An antibody Fv against the ethanolamine utilization protein EutA

The target, EutA from Mycobacteriales or possibly one domain of it: MEELVAQVSARLHPIEEVMDRLQIGRSKLYELMDTGQIRSCKVGRRRLVSEAALCEFIASIDRVA

The starting antibody: VH: QVQLVQSGAEVKKPGSSVKVSCKASGGSIIRGAVSWVRQAPGQGLEWMGWIVPKFGMTNYAQKFQGRVIITADESSNTAYMELNSLKSEDTAVYYCAKMRFALYESDGPLPFKVKIIWGQGTMVTVSS VL: DIVLTQTPLSLPVSLGDQASISCRSSQSIDQSDALSFLHWYLQKPGQSPKLLIYKVSNRASGVPDRFSGSGSGTDFTLKISRVEAEDLGVYFCSQLLVLSSTTFGAGTKLELK

Backbone model:
């Protein structure tokens, strides 16, 4: 078993970058945000997702109810 | 701990298909993601794609788009990789790799962890 | 798609030599990105690849400190300060972009002169 560790930055990502990073479309991303699976925030008119929120979502994939 | 056991070696004719299985034990196949990588004899490693079973999400390398299908079955705790329209260039060892993800605050400022477990590999030979 | 180019493809050495292997990326790799990992693997004949270095410069568990990784942007290097017989094999650099893709270099064969 191989274990890899990275430090999470304070960076905020625009929606289009999140879509590319997760390889999902806009409607799917908004569904995930609307259901609370991916946290987001607004800075002015822009909707952004923190790197911590992305990593939380990815870690949630590991958890099964 | 989690172990991945792949199906046995296969010999196939050109134009046929192969479906390699990757069975998890000691953990659930639907946790995290499953990736598939191949290595032709004497060649480098080549990523084929991944699946996130929880959301049914897949992504395939451009080279394999249209020829590869990656699936997972919770009831059998098994992931599958099917490669269609086989050619002699598809002769390779095929590996599955399971990725687990975690976010921890206790290891410093918000560390993100990835754990990777490899299957033993499956030799697929394509010859006439 | 990112392309990783390794040089040299073959590196003949004597035991005790220092070895240096280069990996160049077609696109810049952001080390501060928690989801982007530049790795180094060693594969010995008949074995699956084993992780040596992850995230540019971090040694995997059990990897001796004679192995070191460095680099930024598009240029990355693996160094072995004193080659031992157990270090012979093929070294691959790789980028894991979590939930997006994985790319491998073509490999560098470290072999005795």
């Amino acid at each position: 078993m191989e274990e890899l560790v990275a430090q999470v930055s304070a960076r905020l990502h625009p929606i289009e970058e999140v879509m590319d990073r997760l390889q999902i479309g806009r409607s799917k991303l908004y569904e995930l945000m609307d259901t609370g699976q991916i946290r987001s925030c607004k800075v002015g008119r822009r909707r952004l997702v923190s790197e911590a929120a992305l990593c939380e979502f990815i870690a949630s994939i590991d958890r099964v109810a | 701990q989690v172990q991945l056991v792949q199906s046995g070696a296969e010999v196939k004719k050109p134009g046929s298909s192969v479906k390699v299985s990757c069975k998890a034990s000691g953990g659930s196949i639907i946790r995290g993601a499953v990736s598939w990588v191949r290595q032709a004899p004497g060649q480098g490693l080549e990523w084929m794609g991944w699946i996130v079973p929880k959301f049914g999400m897949t992504n395939y390398a451009q080279k394999f788009q249209g020829r590869v299908i990656i699936t997972a079955d919770e009831s059998s705790n098994t992931a599958y990789m099917e490669l269609n329209s086989l050619k002699s260039e598809d002769t390779a060892v095929y590996y599955c790799a399971k990725m687990r993800f975690a976010l921890y605050e206790s290891d410093g400022p918000l560390p993100f962890k990835v754990k990777i477990i490899w299957g033993q590999g499956t030799m697929v030979t394509v010859s006439s | 798609d990112i392309v990783l180019t390794q040089t040299p493809l073959s590196l003949p050495v004597s035991l005790g030599d220092q070895a240096s292997i280069s990996c160049r990326s077609s696109q810049s790799i952001d080390q501060s990105d928690a989801l982007s990992f530049l790795h180094w693997y060693l594969q010995k004949p008949g074995q699956s690849p084993k992780l040596l270095i992850y995230k540019v410069s971090n040694r995997a568990s059990g990897v001796p400190d004679r192995f070191s990784g460095s680099g930024s942007g598009t240029d990355f290097t693996l160094k072995i300060s004193r080659v031992e017989a157990e270090d012979l094999g093929v070294y691959f650099c790789s980028q894991l972009l979590v939930l997006s893709s994985t790319t491998f270099g073509a490999g560098t064969k470290l072999e005795l002169k």

The site includes a target strand from Glu2 to Gln7 and a helical stretch from Glu51 to Asp62. Heavy-chain CDR-H3 runs along the strand, pairing with the backbone of Glu2, Leu4 and Ala6. Loops from both antibody chains cover the helix at Cys55, Ile58 and Ile61, while target Glu3, Arg11, Arg21 and Asp62 form salt bridges. Numbering is sequential along each chain.

All structures and binding changes here are computed predictions, and none has been observed in an experiment. Each design is made from, and compared with, the best one so far, called the parent.

What happens when heavy-chain p.Phe55Ile is combined with light-chain p.Ala34Arg? The design is disfavored by the calculation. In the parent, heavy-chain Phe55 lies against target Gln37, Phe57 and Ile61, and light-chain Ala34 fits beside target Val8 and Glu51. Losing the ring or crowding the alanine's space could be responsible, but the new complex cannot be modelled reliably.

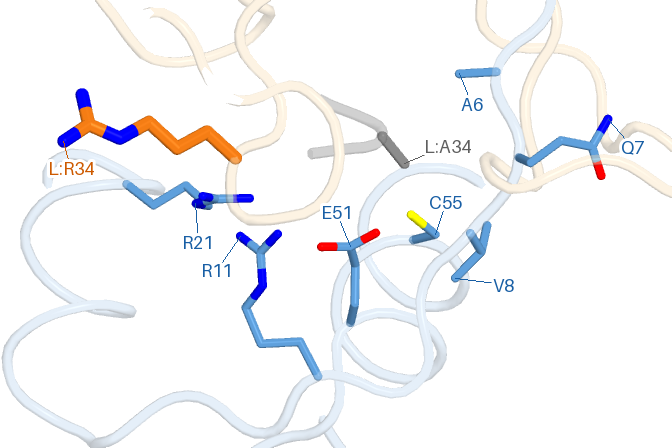
Light-chain p.Ala34Arg is laid onto the parent's pose, with the old side chain gray, the new one orange, and target residues including Val8, Arg21 and Glu51 blue. Each close-up shows one of several predicted models, with close polar atoms joined by dashes; some don't hold up in repeat predictions, and the text doesn't count them.

How does heavy-chain p.Gly32His/p.Pro109Glu fare with light-chain p.Asp30Tyr/p.Tyr54Met? It is far inferior by the score, and its placement is uncertain. Heavy-chain Gly32 makes a backbone hydrogen bond with target Ile61, an approach that may leave little room for histidine. Tyrosine also cannot reproduce the salt bridge from light-chain Asp30 to target Arg11. The loss cannot be assigned to any one mutation.

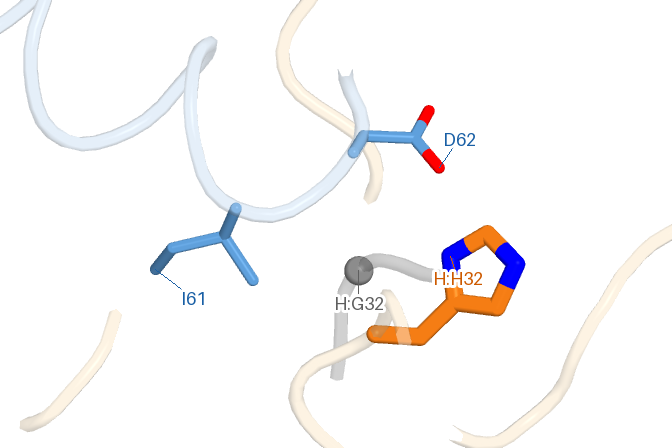
Heavy-chain p.Gly32His is shown with target Ile61 and Asp62.

What does light-chain p.Ala34Gly do alone? The calculation disfavors it. No dependable structure results, but glycine lacks the methyl group of the alanine that sits against target Val8 and Glu51. Its flexibility may also unsettle the backbone hydrogen bond from this CDR-L1 position to Glu51.

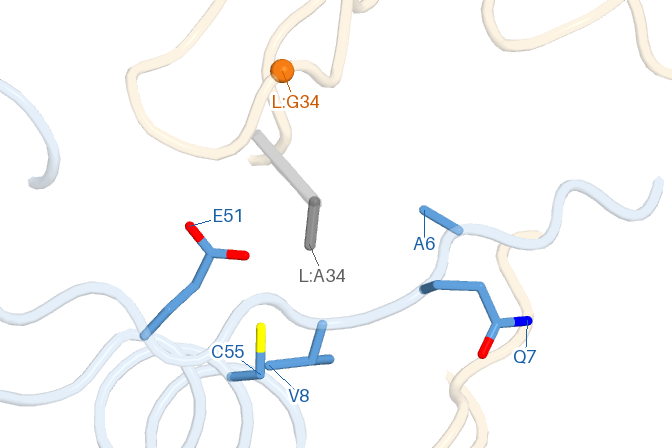
Light-chain p.Ala34Gly is overlaid on the parent's pose near target Val8, Glu51 and Cys55.

How does light-chain p.Asp30Glu/p.Ser100Gly compare? This design is inferior by the score and cannot be positioned with confidence. Glutamate keeps the charge that pairs with target Arg11, but its extra length may spoil the geometry. Light-chain Ser100 only grazes target Arg21 and Gln23, so any cost there might come from loosening CDR-L3.

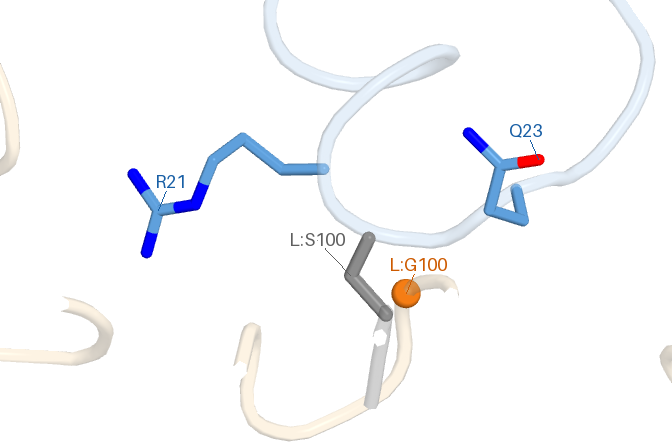
Light-chain p.Ser100Gly appears beside target Arg21 and Gln23.

What follows from heavy-chain p.Gly32Pro/p.Phe112Leu with light-chain p.Phe37Tyr/p.Leu99Ile? The combination is strongly disfavored by the calculation, with no trustworthy model of the complex. In the parent, light-chain Phe37 covers target Leu4 and Ala6, while heavy-chain Phe112 and light-chain Leu99 meet target Ile58. Any of these contacts could suffer. Proline, rigid and lacking an amide hydrogen, could also disrupt the backbone bond to target Ile61.

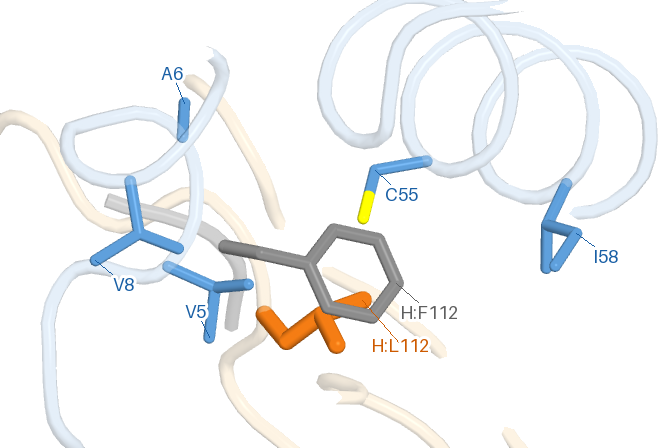
Heavy-chain p.Phe112Leu is drawn with target Ala6, Cys55 and Ile58.

Where does heavy-chain p.Phe55Lys/p.Leu110Ile/p.Val114Phe/p.Ile116Ser stand? By the score it is far inferior, and its binding mode is unresolved. Lysine brings a charge to the hydrophobic patch at target Phe57 and Ile61. Heavy-chain Val114 and Ile116 pair with the target strand, so changing their bulk may disturb that alignment. Heavy-chain Leu110 has little contact to lose in this parent.

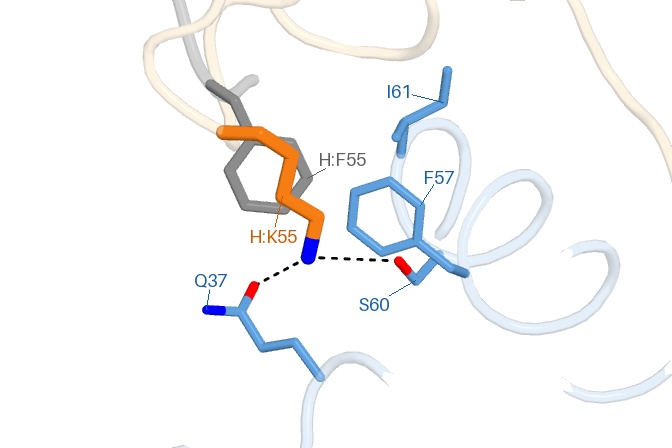
Heavy-chain p.Phe55Lys is shown among target Gln37, Phe57, Ser60 and Ile61.

What is the effect of heavy-chain p.Arg31Tyr? The score is essentially unchanged, and the parent stays. Tyrosine still rests on target Asp62 and Val64, but gives up arginine's hydrogen bond to the Asp62 backbone. Heavy-chain Phe55 also loses contact with target Gln37. Neither lost interaction appears decisive.

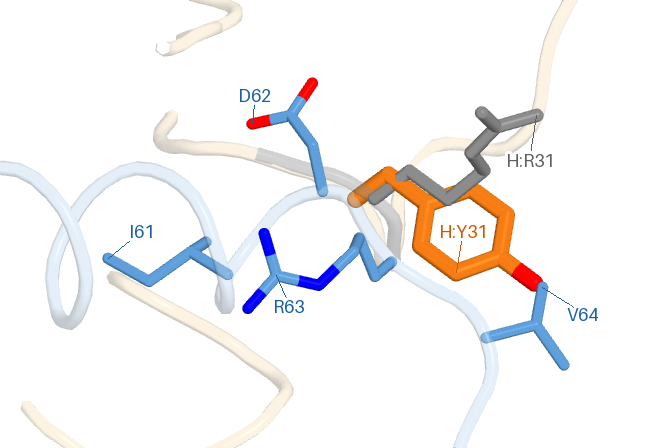
Heavy-chain p.Arg31Tyr appears with target Ile61 through Val64.

How does the calculation treat heavy-chain p.Gly32Thr/p.Leu103Pro? It strongly disfavors the pair and yields no reliable arrangement. Threonine adds a branched side chain where the backbone approaches target Ile61. Proline removes a leucine that lies across target Cys55, Glu56 and Ala59, and may bend CDR-H3. Either could account for the result.

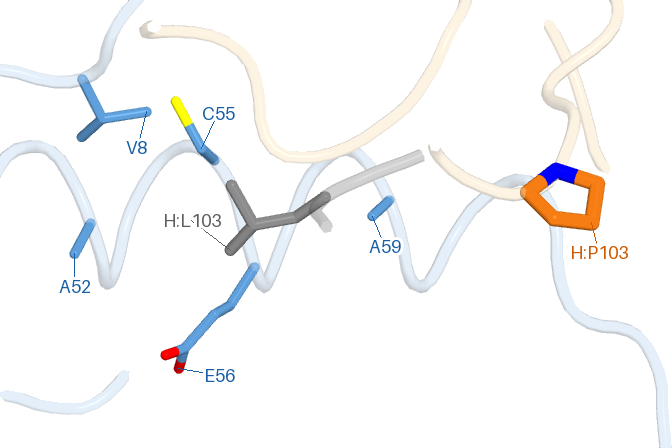
Heavy-chain p.Leu103Pro is placed on the parent's pose beside target Cys55, Glu56 and Ala59.

What about heavy-chain p.Leu103Met with light-chain p.Leu35Pro? This design is far inferior by the score. Methionine is usually a mild replacement for leucine, so suspicion falls on proline, which constrains CDR-L1 and removes a side chain touching target Arg21 and Ile58. Without a dependable structure or separate mutations, that remains an inference.

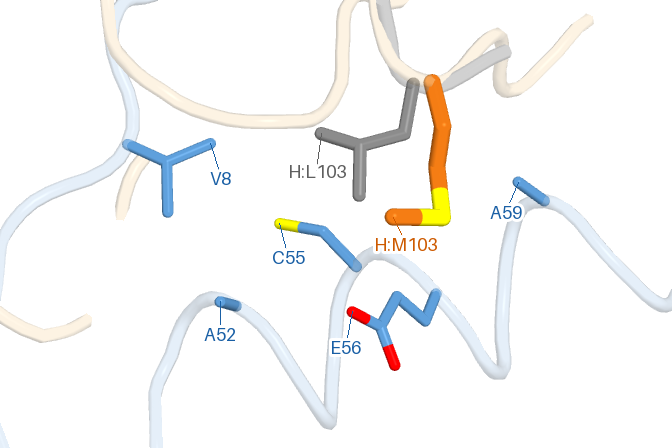
Heavy-chain p.Leu103Met is overlaid on the parent's pose with target Cys55, Glu56 and Ala59.

What results from heavy-chain p.Pro109Glu with light-chain p.Ser32Asn? The design is favored by the calculation and becomes the parent. Both original residues hardly reach the target. Now heavy-chain Glu109 lies against target Gln7, and light-chain Asn32 makes a backbone hydrogen bond to target Arg11. Added contact at the margin plausibly explains the gain, though the share of each mutation is unknown.

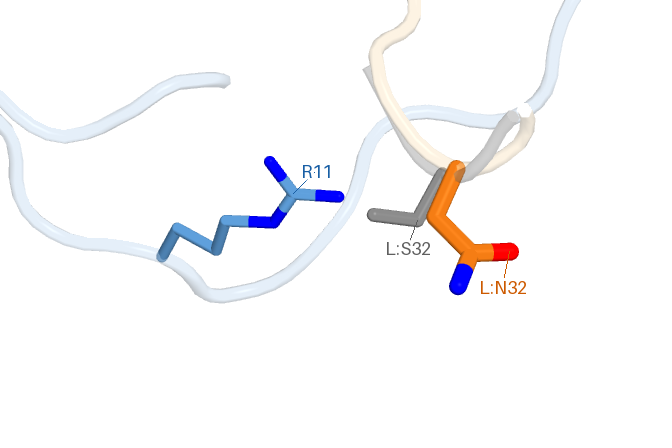
Light-chain p.Ser32Asn is shown next to target Arg11.

How does heavy-chain p.Pro111Val fare alone? It is superior by the score and is carried forward. Proline only skims target Val5, Ala6 and Gln7, whereas valine settles against Val5. Valine also readily adopts an extended backbone, which probably suits a segment running alongside the target strand.

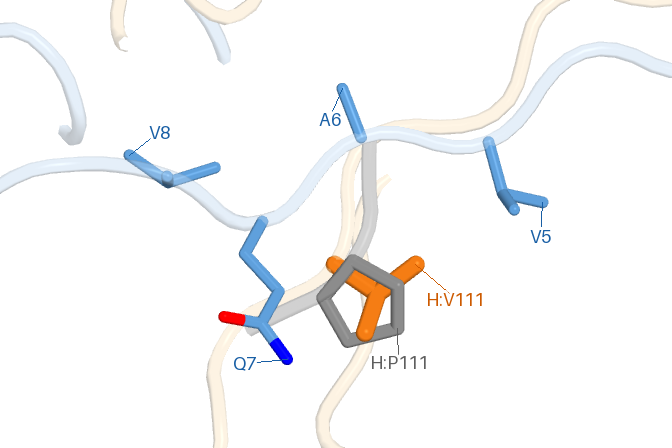
Heavy-chain p.Pro111Val is drawn with target Val5 through Val8.

What happens with heavy-chain p.Phe101Val/p.Ala102Tyr? The calculation disfavors it by a wide margin. Valine retains contact with target Ile58 and the backbone bond to Asp62, but touches Ala59 in place of Ile61. The new tyrosine scarcely engages the helix. Elsewhere, light-chain Tyr41 gains contact with target Glu2, and light-chain Ala34 loses its packing against target Glu51. Removing a useful ring while adding an idle one may explain the loss.

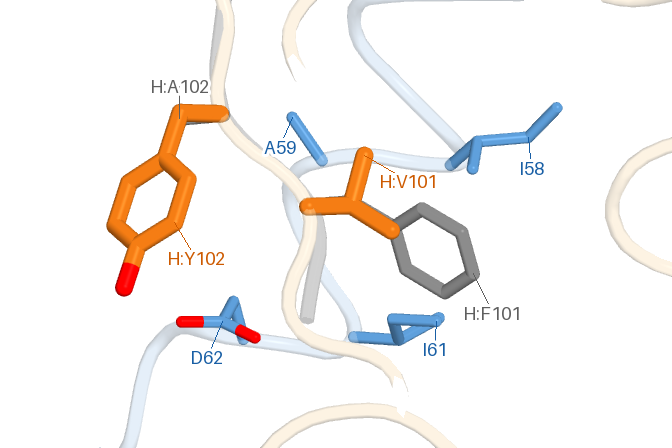
Heavy-chain p.Phe101Val/p.Ala102Tyr appears with target Ile58, Ala59, Ile61 and Asp62.

Where does heavy-chain p.Phe101Leu/p.Phe112Met with light-chain p.Asp33Ser/p.Leu35Gln stand? It is far inferior by the score, although both heavy-chain replacements keep their predecessors' contacts. Light-chain Ser33 escapes a close like charge at target Glu51 but forfeits the salt bridge to Arg21. Light-chain Gln35 gains hydrogen bonds to both of those residues, yet puts a polar group against target Leu54 and Ile58. The new bonds may not repay the lost ion pair, aromatic bulk and hydrophobic character.

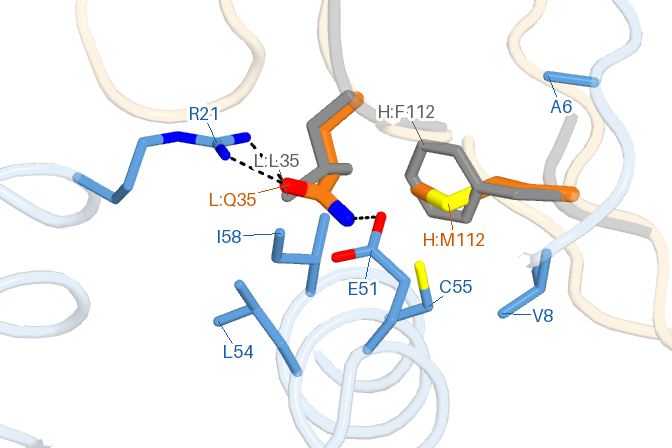
Heavy-chain p.Phe112Met and light-chain p.Leu35Gln are shown with target Arg21, Glu51, Leu54, Cys55 and Ile58.

What does heavy-chain p.Arg31Leu/p.Val111Lys do? The calculation rates it about level with the parent, which is retained. Leucine touches target Asp62 but no longer Val64, and lysine maintains the contact with target Val5, presumably through its aliphatic stem. Unless opposing effects cancel, both positions accept quite different side chains.

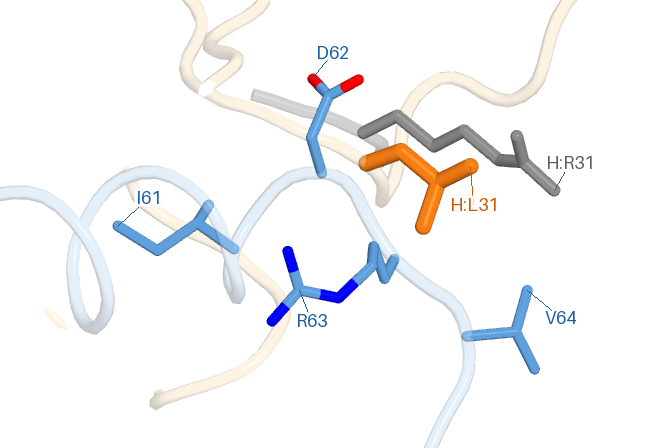
Heavy-chain p.Arg31Leu is drawn beside target Ile61 through Val64.

How does heavy-chain p.Phe101Tyr/p.Phe112Leu/p.Val114Ile fare with light-chain p.Leu99Ile? The design is favored by the calculation, and all four mutations pass into the parent. Heavy-chain Tyr101 preserves the ring against target Ile58 and Ile61. Heavy-chain Leu112 and Ile114 keep their backbone pairing with target Ala6 and Leu4, although Leu112 gives up Ile58 while staying on Cys55. Light-chain Ile99 moves from target Ile58 and Ile61 to Leu22.

Elsewhere, CDR-H2 gains contacts with target Lys28, Gln37 and Arg63, while heavy-chain Glu109 loses a hydrogen bond to target Gln7 and CDR-L1 sheds some packing. No single mutation can be credited. The same Leu112 and Ile99 appear in the strongly disfavored design containing heavy-chain Pro32, which shows how a group's result can mislead about its members.

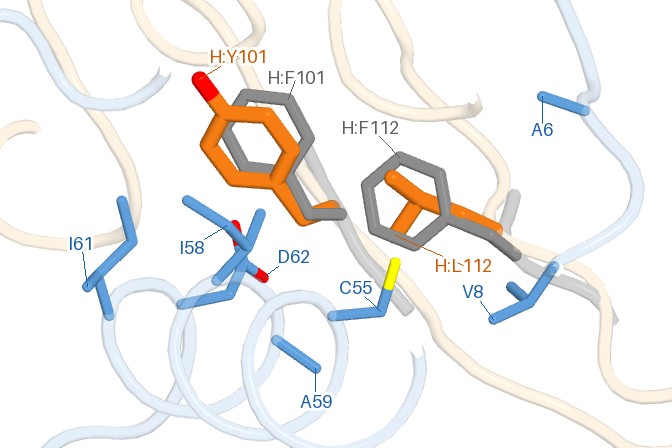
Heavy-chain p.Phe101Tyr/p.Phe112Leu is shown with target Ala6, Cys55, Ile58, Ile61 and Asp62.

What is the effect of light-chain p.Tyr54Phe? By the score there is little difference, so tyrosine stays. Phenylalanine at this framework position keeps the contact with target Leu4 and adds Val5. Light-chain His39 also meets Leu4, and heavy-chain Glu109 regains its bond to target Gln7, without a net benefit. The hydroxyl group seems dispensable.

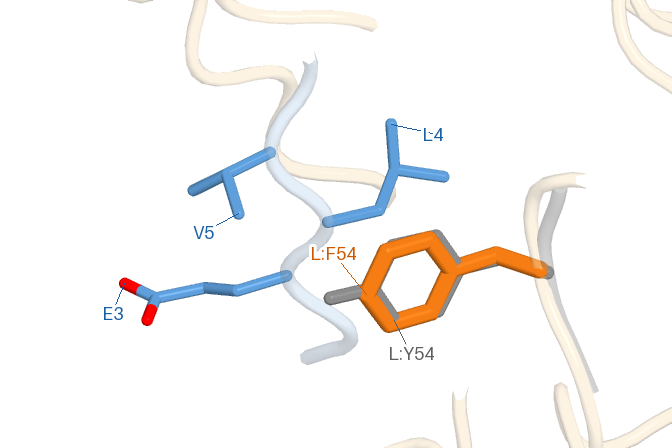
Light-chain p.Tyr54Phe appears beside target Glu3, Leu4 and Val5.

What follows from heavy-chain p.Arg100Glu with light-chain p.Ile99Pro? The pair is inferior by the score. Arginine's salt bridge with target Asp62 gives way to two neighboring negative charges, the likeliest cause. Proline keeps contact with target Leu22 and adds Ile58, but it cannot be cleared of a role. Other contacts shift too, with heavy-chain Trp50 and Asn59 releasing target Gln23.

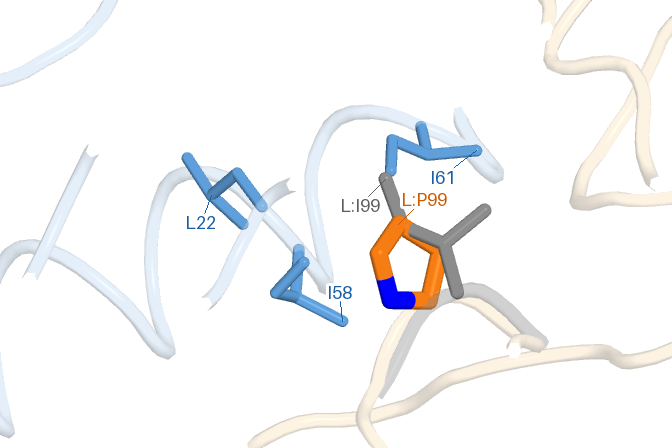
Light-chain p.Ile99Pro is drawn with target Leu22, Ile58 and Ile61.

How does light-chain p.Tyr54His/p.Val98Ser compare? It is disfavored by the calculation. Histidine still covers target Leu4 and reaches Val5, while serine exchanges valine's packing against target Ile58 for a hydrogen bond to the Arg21 backbone. Heavy-chain Arg31 gains a salt bridge to target Asp62, but some heavy-chain contacts with target Gln23 and Val5 disappear. Reduced hydrophobic coverage is a plausible explanation, and either mutation may contribute.

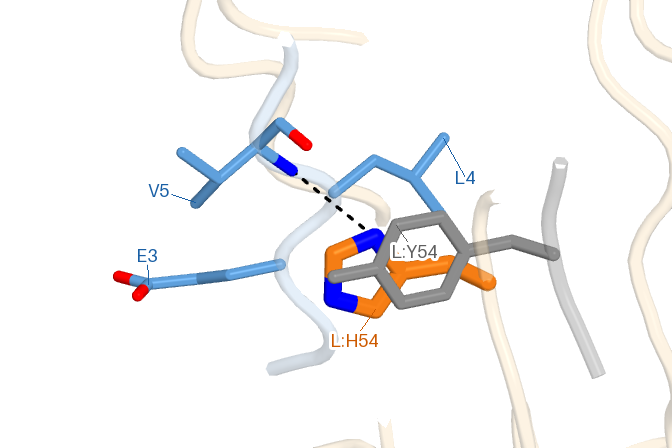
Light-chain p.Tyr54His is shown with target Glu3, Leu4 and Val5.

The best design overall carries heavy-chain p.Phe101Tyr/p.Pro109Glu/p.Pro111Val/p.Phe112Leu/p.Val114Ile and light-chain p.Ser32Asn/p.Leu99Ile. It is far superior to the start by the score, and its interface is predicted with confidence.

Its sequence: VH: QVQLVQSGAEVKKPGSSVKVSCKASGGSIIRGAVSWVRQAPGQGLEWMGWIVPKFGMTNYAQKFQGRVIITADESSNTAYMELNSLKSEDTAVYYCAKMRYALYESDGELVLKIKIIWGQGTMVTVSS VL: DIVLTQTPLSLPVSLGDQASISCRSSQSIDQNDALSFLHWYLQKPGQSPKLLIYKVSNRASGVPDRFSGSGSGTDFTLKISRVEAEDLGVYFCSQLLVISSTTFGAGTKLELK

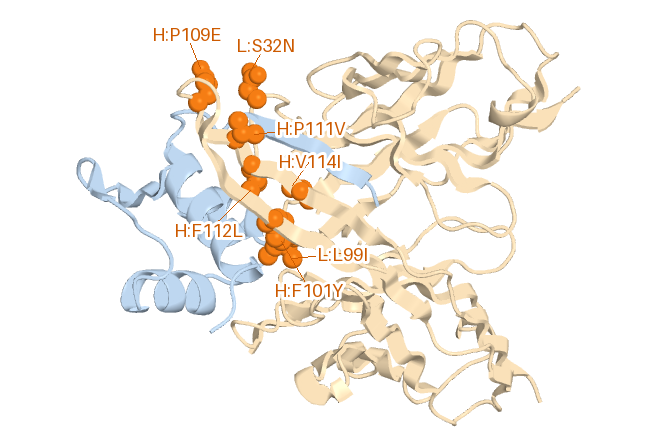
The whole final complex shows the target in pale blue and the antibody in pale orange, with side chains that differ from the start as orange spheres.

Against this target, the predictions favor a binder that pairs with the strand and covers the helix. In the best design, heavy-chain residues 110, 112, 114 and 116 make backbone hydrogen bonds with target Val8, Ala6, Leu4 and Glu2, and all carry leucine or isoleucine. Valine is preferred to proline at heavy-chain 111, the one gain traced to a single mutation. Light-chain Phe37 and either tyrosine or phenylalanine at light-chain 54 cover target Leu4.

Around target Leu54, Phe57, Ile58 and Ile61, the predictions appear to favor aromatic rings at heavy-chain 55 and 101, with aliphatic side chains at light-chain 35 and 98. Complementary charges border this patch: heavy-chain Arg100 faces target Asp62, and light-chain Asp30 and Asp33 face target Arg11 and Arg21. Alanine is preferred to glycine at light-chain 34, while heavy-chain 31 tolerates variety.

The changes to avoid are inferred mostly from grouped mutations. They are replacing heavy-chain Gly32, putting proline at heavy-chain 103 or light-chain 35, setting an acid against target Asp62, and trading hydrophobic contact on the helix for polar groups, even when those groups make new hydrogen bonds in the model.